Scientist: The target is the RES domain-containing protein from a Gammaproteobacteria bacterium.

Target sequence: MWHAPVVLLWRLYRQAHGPGLDGAGGLHAAGRWHELGSPVVYFGASAAIVVLEKLAHINPDALPIDLILTRFEADISAEELTDFDGLHDLTQTRARGEQFLKAKNACVLCVPSIVLPEEHNLVFNPLHPDASKLQPVHHRSFTFDGRLLQGHASPASLRGSGAGERARGFGYGCNLT

Starting minibinder sequence: MPLTPEELREALQNLFIDRYGSPLPPEDVVLSPAAVIEILKRHGLLTEEFFEEYREALEAMGVTLEDVRR

All the structures and shifts in binding here come from computation, not measurement.

The first variant is F16→L, in the binder's first helix. The starting design has no reliable placement on the target, so F16 has no known partners. What happens?

Colleague: The variant is a poorer predicted binder and is also placed uncertainly. Leucine is smaller and lacks the aromatic ring, but there are no trustworthy contacts to say why that matters.

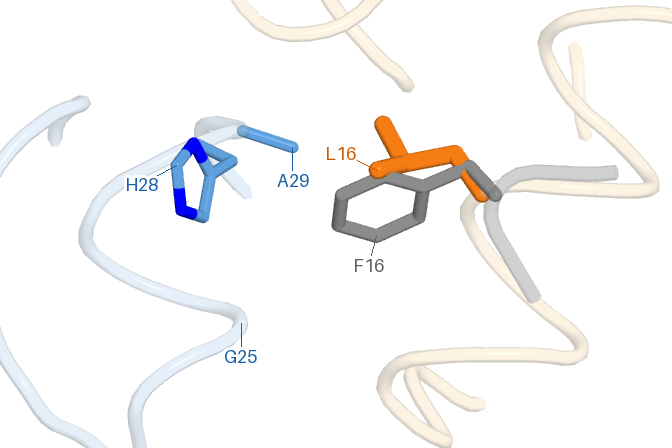
F16→L near target G25, H28 and A29, with the old side chain gray, the new one orange and target residues blue. Throughout, dashed lines are the polar contacts of just the one model drawn; some don't hold up in repeat predictions, and the text doesn't count them.

Scientist: What about R19→S, in the same helix, where the contacts are equally unknown?

Colleague: That is predicted to impair binding. Serine gives up arginine's reach and positive charge, though with the pose still unsettled, I can't point to a lost interaction.

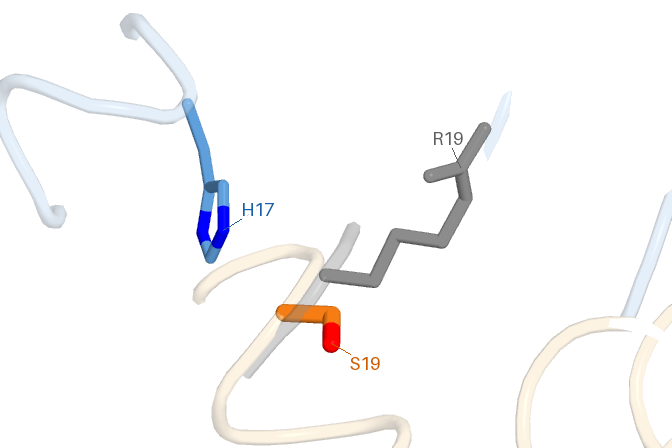
R19→S in the binder, with target H17.

Scientist: And L12→D, at another first-helix position with no established partners?

Colleague: The modelled interaction gets weaker, again without a dependable pose. Aspartate suits helices less well than leucine and is costly to bury, so either might contribute.

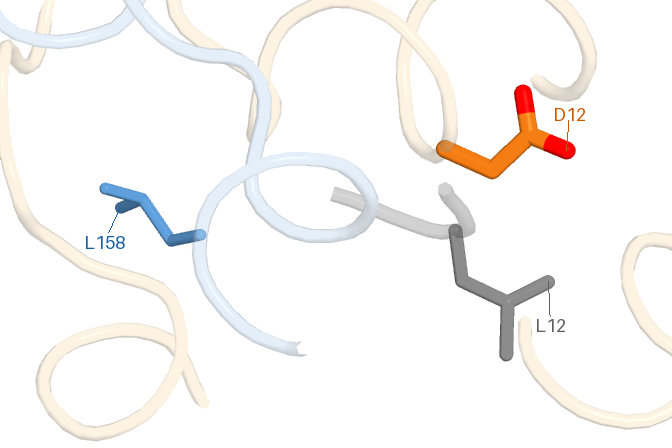
L12→D in the binder, with target L158.

Scientist: Back at binder F16, whose partners remain undefined, how does F16→M fare?

Colleague: It is expected to reduce affinity, and the placement stays uncertain. Both leucine and methionine are hydrophobic, so their results hint that size or ring shape matters here too. The starting sequence remains the parent sequence.

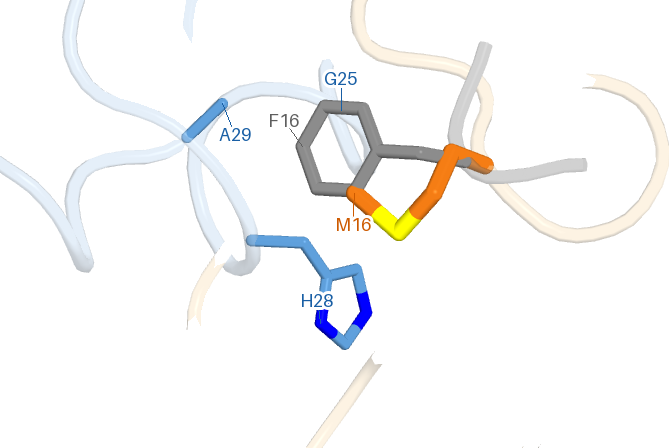
F16→M with target G25, H28 and A29, the old binder superimposed on the new pose.

Scientist: V30→E puts a charge in the binder loop after that helix. The valine has no contacts we can trust. What does the change do?

Colleague: It is predicted to improve binding, and a credible pose appears. E30 makes a backbone-to-backbone hydrogen bond with target A30 and a salt bridge with target R94, on a helix. That charge pairing probably helps fix the loop in place. This becomes the parent sequence.

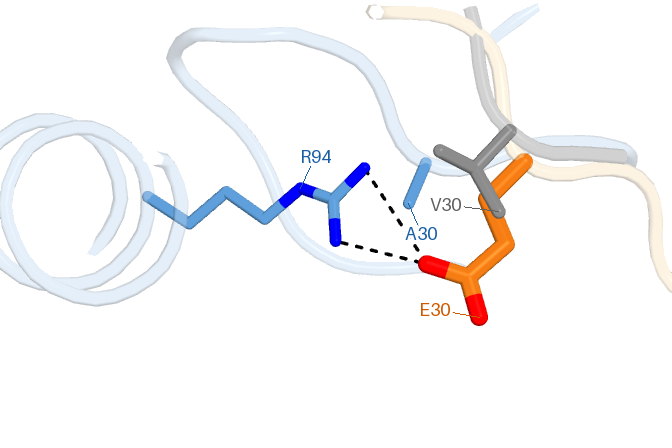
V30→E in the binder, with target A30 and R94.

Scientist: In the binder's first helix, L15 only grazes target L158. What comes of L15→E?

Colleague: Predicted binding is essentially unchanged, so the parent sequence stays. Glutamate grazes the same residue, which suggests that this position is peripheral enough to accept either a greasy or a charged side chain.

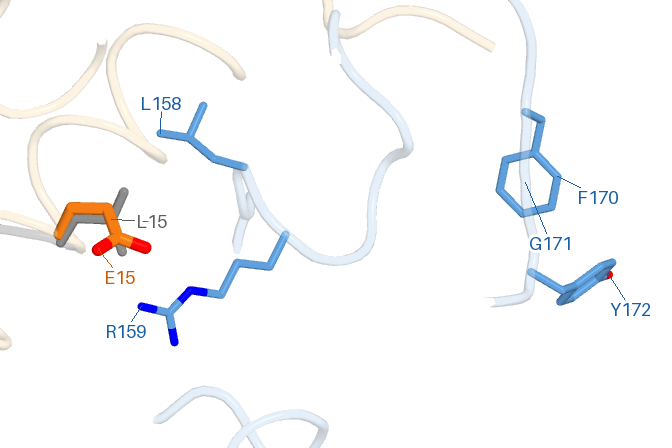
L15→E in the binder, with target L158, R159, F170, G171 and Y172.

Scientist: Binder E30 has its backbone bond to target A30 and its salt bridge to R94. What about E30→L?

Colleague: The modelled interaction gets weaker, and the pose becomes unreliable again. Like the original valine, leucine cannot pair with arginine's charge, which is the likely problem.

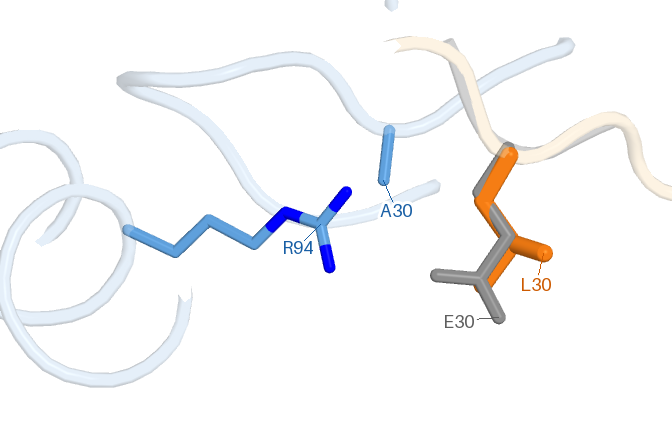
E30→L in the binder, with target A30 and R94.

Scientist: Consider D28→E with L31→M, both in the binder loop. D28 packs against target R32, forms a salt bridge with it, and has a backbone hydrogen bond to R94. L31 just brushes target H28 and A29.

Colleague: Together they make a much poorer predicted binder, with no convincing placement. Glutamate keeps the charge but reaches farther, perhaps upsetting the fit at target R32. Methionine could also be responsible, since neither change appears alone.

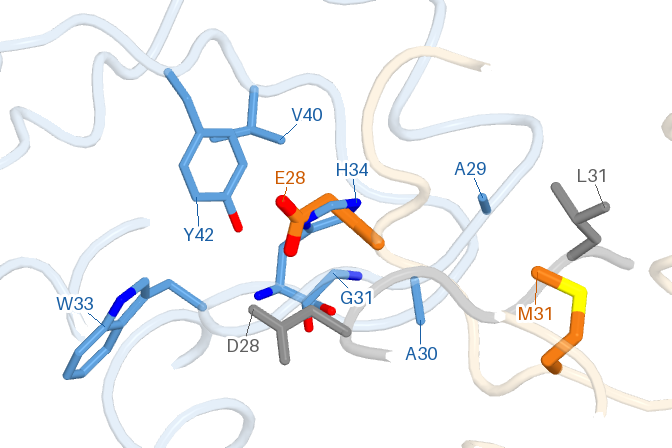
D28→E and L31→M, superimposed on the earlier design's pose, with target A29, A30, G31, W33, H34, V40 and Y42.

Scientist: Binder A11, in the first helix, rests against target S157 and L158. How does A11→P do?

Colleague: It is expected to reduce affinity sharply, and the pose is no longer dependable. Proline lacks the backbone NH needed for helical hydrogen bonding, so it probably distorts the helix.

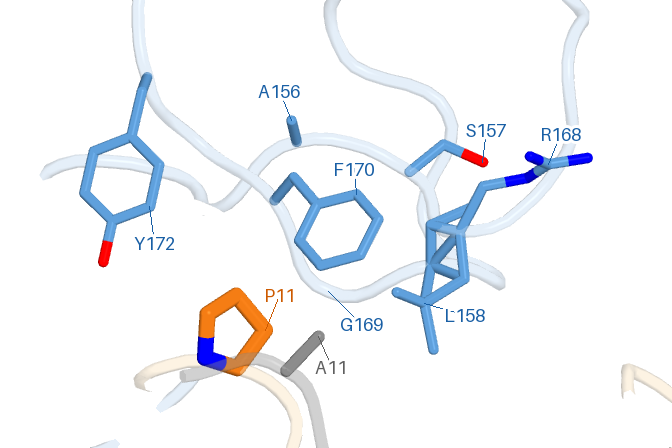
A11→P in the binder, with target A156, S157, L158, R168, G169, F170 and Y172.

Scientist: What about E30→N with L31→V? In the parent sequence, E30 bonds to target A30 and R94, while L31 lightly touches target H28 and A29.

Colleague: The modelled interaction gets far weaker, leaving no trustworthy pose. Asparagine is polar but neutral, so it cannot make the salt bridge. That fits the other results at position 30, although valine at 31 may share the blame.

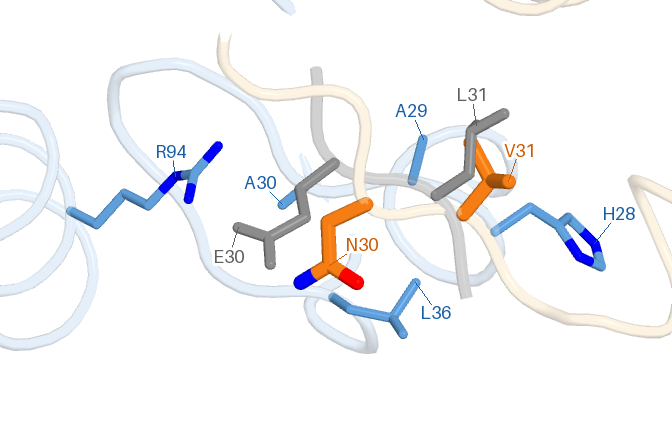
E30→N and L31→V in the binder, with target H28, A29, A30, L36 and R94.

Scientist: Earlier in the binder loop, L24 lies against Y42, on a target strand. What does L24→Q do?

Colleague: This variant is a much better predicted binder and becomes the parent sequence. Q24 still packs against Y42, adds packing against target G31, and hydrogen-bonds to the backbone of target R32. Glutamine seems to suit the site because its stem supplies contact surface while its amide satisfies a backbone group, which leucine's side chain cannot do.

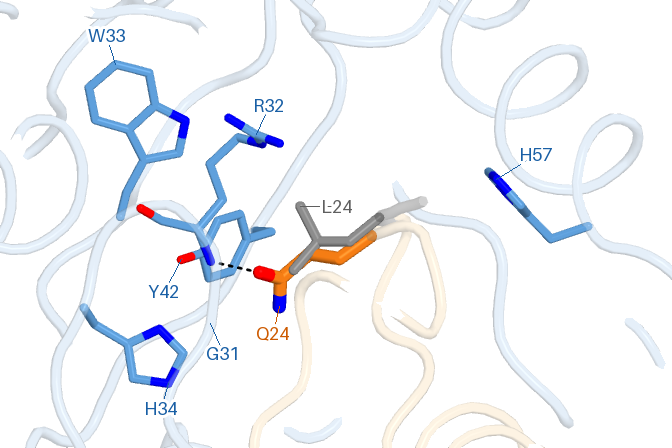
L24→Q in the binder, with target G31, R32, W33, H34, Y42 and H57.

Scientist: Near the binder's N terminus, L3 has no persistent contact with the target. Does L3→I matter?

Colleague: Predicted affinity stays about level, and the change is not kept. Isoleucine finds no lasting partner either, as one might expect from a conservative swap away from the interface.

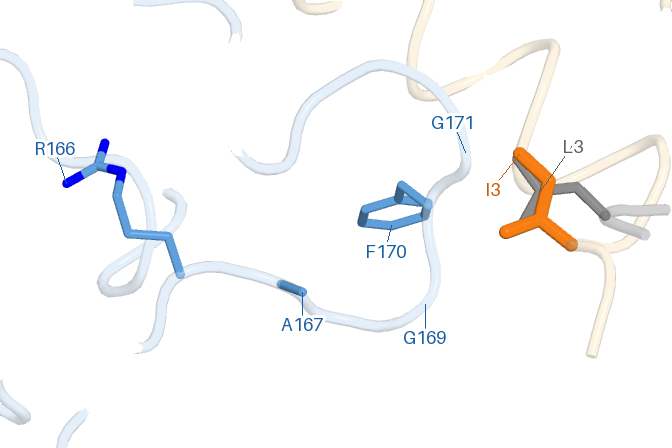
L3→I in the binder, with target R166, A167, G169, F170 and G171.

Scientist: And E30→W, replacing the glutamate that links to target A30 and R94 with a large aromatic residue?

Colleague: That is predicted to impair binding severely. W30 keeps the backbone bond to A30 but loses the salt bridge to R94. The backbone bond alone appears insufficient, and every neutral residue tried here points to the value of a negative charge.

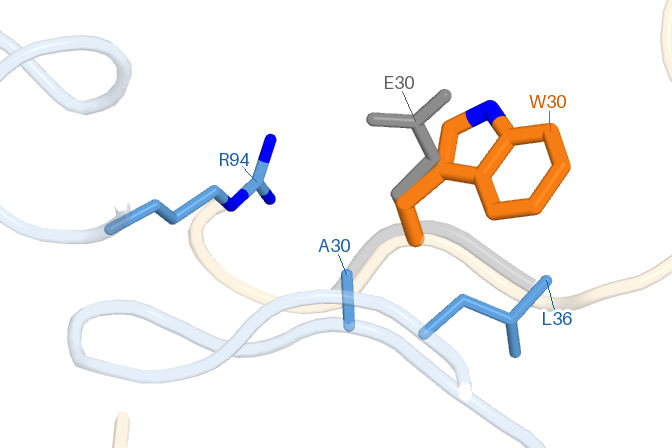
E30→W in the binder, with target A30, L36 and R94.

Scientist: P26, in the binder loop, sits against H57 on a target helix. What happens with P26→S?

Colleague: The variant is a far poorer predicted binder. S26 makes a backbone hydrogen bond to H57, but the packing goes and the binder shifts on the target. Proline's ring may supply both contact surface and stiffness, which the new bond doesn't make up for.

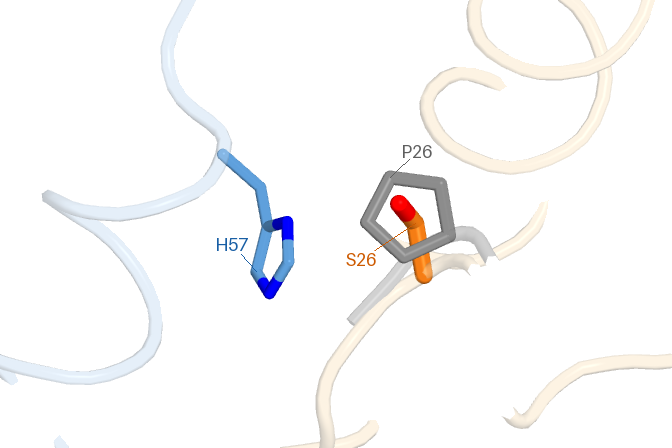
P26→S in the binder, with target H57.

Scientist: Take Q24→G with F50→Y. Binder Q24 packs against target G31 and Y42 and bonds to the R32 backbone. F50, in the binder's third helix, has no regular target contact.

Colleague: The pair is expected to reduce affinity greatly. G24 only skims target H57, and binder G21 loses its backbone hydrogen bond to target R11. Y50 does bond to the backbone of target L158, and binder L3, L12 and P23 gain packing against target G160, L158 and G31, respectively. Losing glutamine's interactions and loosening the loop plausibly outweigh those gains, but the tyrosine's effect isn't isolated.

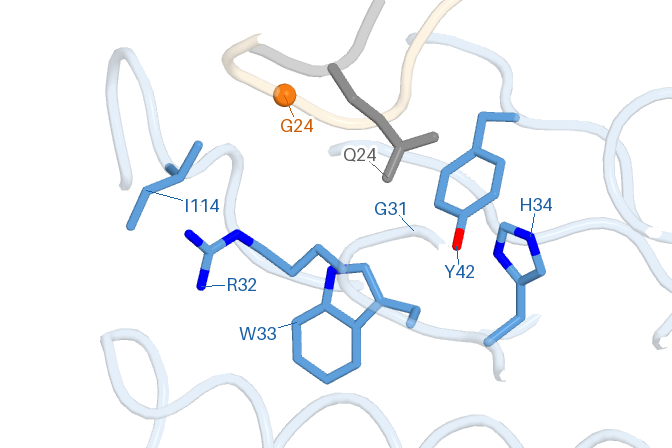
Q24→G in the binder, with target G31, R32, W33, H34, Y42 and I114.

Scientist: How about N14→I with L15→E, in the binder's first helix? N14 has no stable target contact, and L15 now just brushes target C174.

Colleague: The modelled interaction gets stronger, and both changes enter the parent sequence. Neither new residue touches the target consistently, so the contacts don't explain it. L15→E alone made little difference, but that was in an earlier parent sequence, so I can't credit isoleucine alone.

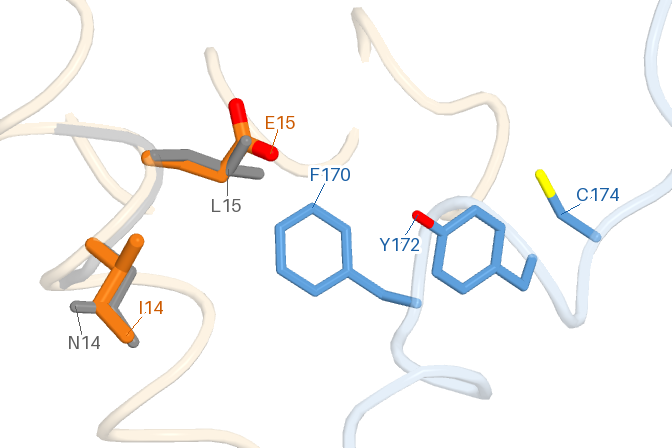
N14→I and L15→E in the binder, with target F170, Y172 and C174.

Scientist: In the binder loop, S22 has no lasting partner, and P26 rests on target H57. What do S22→Y and P26→Q do together?

Colleague: Predicted binding hardly moves, so neither is kept. Y22 packs against target H34 and Y42 and hydrogen-bonds to H34 and the G26 backbone, while Q26 scarcely reaches H57. Binder P23 also gains packing against target N121, and Q24 a backbone bond to H57. These gains may offset the lost proline contact, or glutamine may simply be better tolerated than serine.

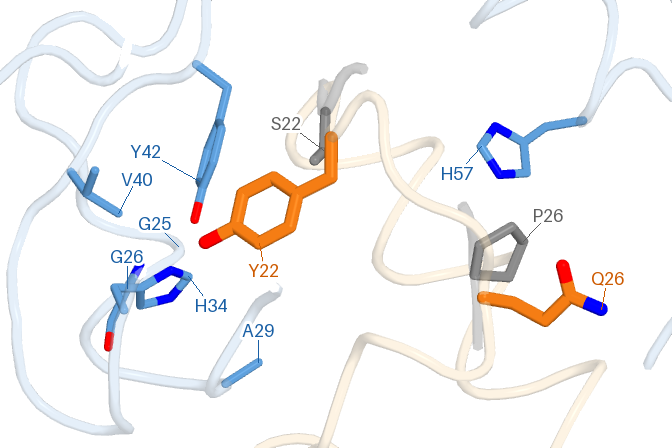
S22→Y and P26→Q in the binder, with target G25, G26, A29, H34, V40, Y42 and H57.

Scientist: What about L3→K with D28→V? Binder L3 now grazes target E165. D28 packs against target R32 and L90, with a salt bridge to R32 and a backbone bond to R94.

Colleague: They are predicted to impair binding substantially. K3 has no steady partner, and V28 keeps the packing and backbone bond but loses the salt bridge. The pose shifts, with binder P25 leaving target I114 and binder A11 meeting target G169. The missing charge at 28 is the likelier cause, though lysine may contribute.

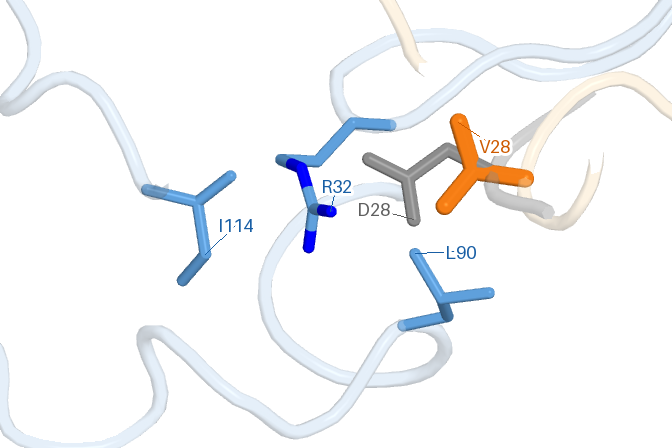
D28→V in the binder, with target R32, L90 and I114.

Scientist: Which design comes out best overall?

Colleague: The one carrying V30→E, L24→Q, N14→I and L15→E. It is a far better predicted binder than the start, with a confidently modelled interface.

Final sequence: MPLTPEELREALQIEFIDRYGSPQPPEDVELSPAAVIEILKRHGLLTEEFFEEYREALEAMGVTLEDVRR

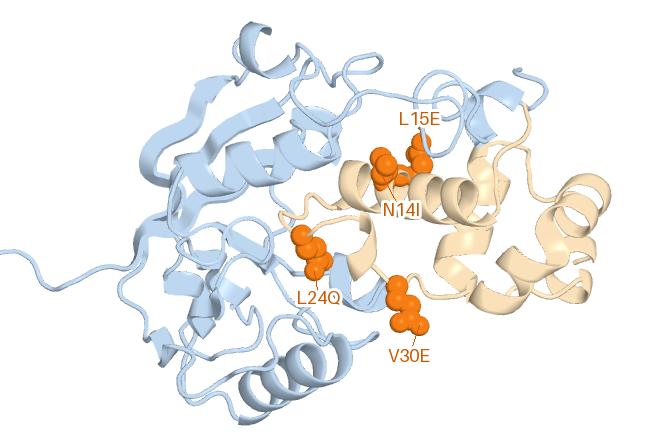
The whole final complex, with the target pale blue, the binder pale orange and side chains that differ from the start as orange spheres.

Scientist: So what does this target want from a binder?

Colleague: The predictions favor a loop with acidic side chains facing the target's arginines: E30 for R94 and, less directly tested, D28 for R32. Position 24 favors glutamine, which combines packing against target G31 and Y42 with a bond to the R32 backbone. Binder prolines add close contacts, P23 with target Y42 and E53, P25 with I114, and P26 with H57.

The first helix supports that loop. Its aromatic F16 and Y20 lie against target G25 and H28, D18 pairs with target R14, and R19 packs against target H17. Binder Y20 and G21 also make backbone bonds to target R11, while binder S32 and A35 meet target H28. Several of these positions are never varied, so their importance is inferred from the model.

The predictions argue against neutral residues at 30, serine at 26, proline at 11, aspartate at 12, and trimming F16 or R19. Altering D28 or putting glycine at 24 also looks risky, though only from paired changes. Overall, they favor keeping the loop's shape, its charge pairs and its hydrogen bonds to the target's backbone.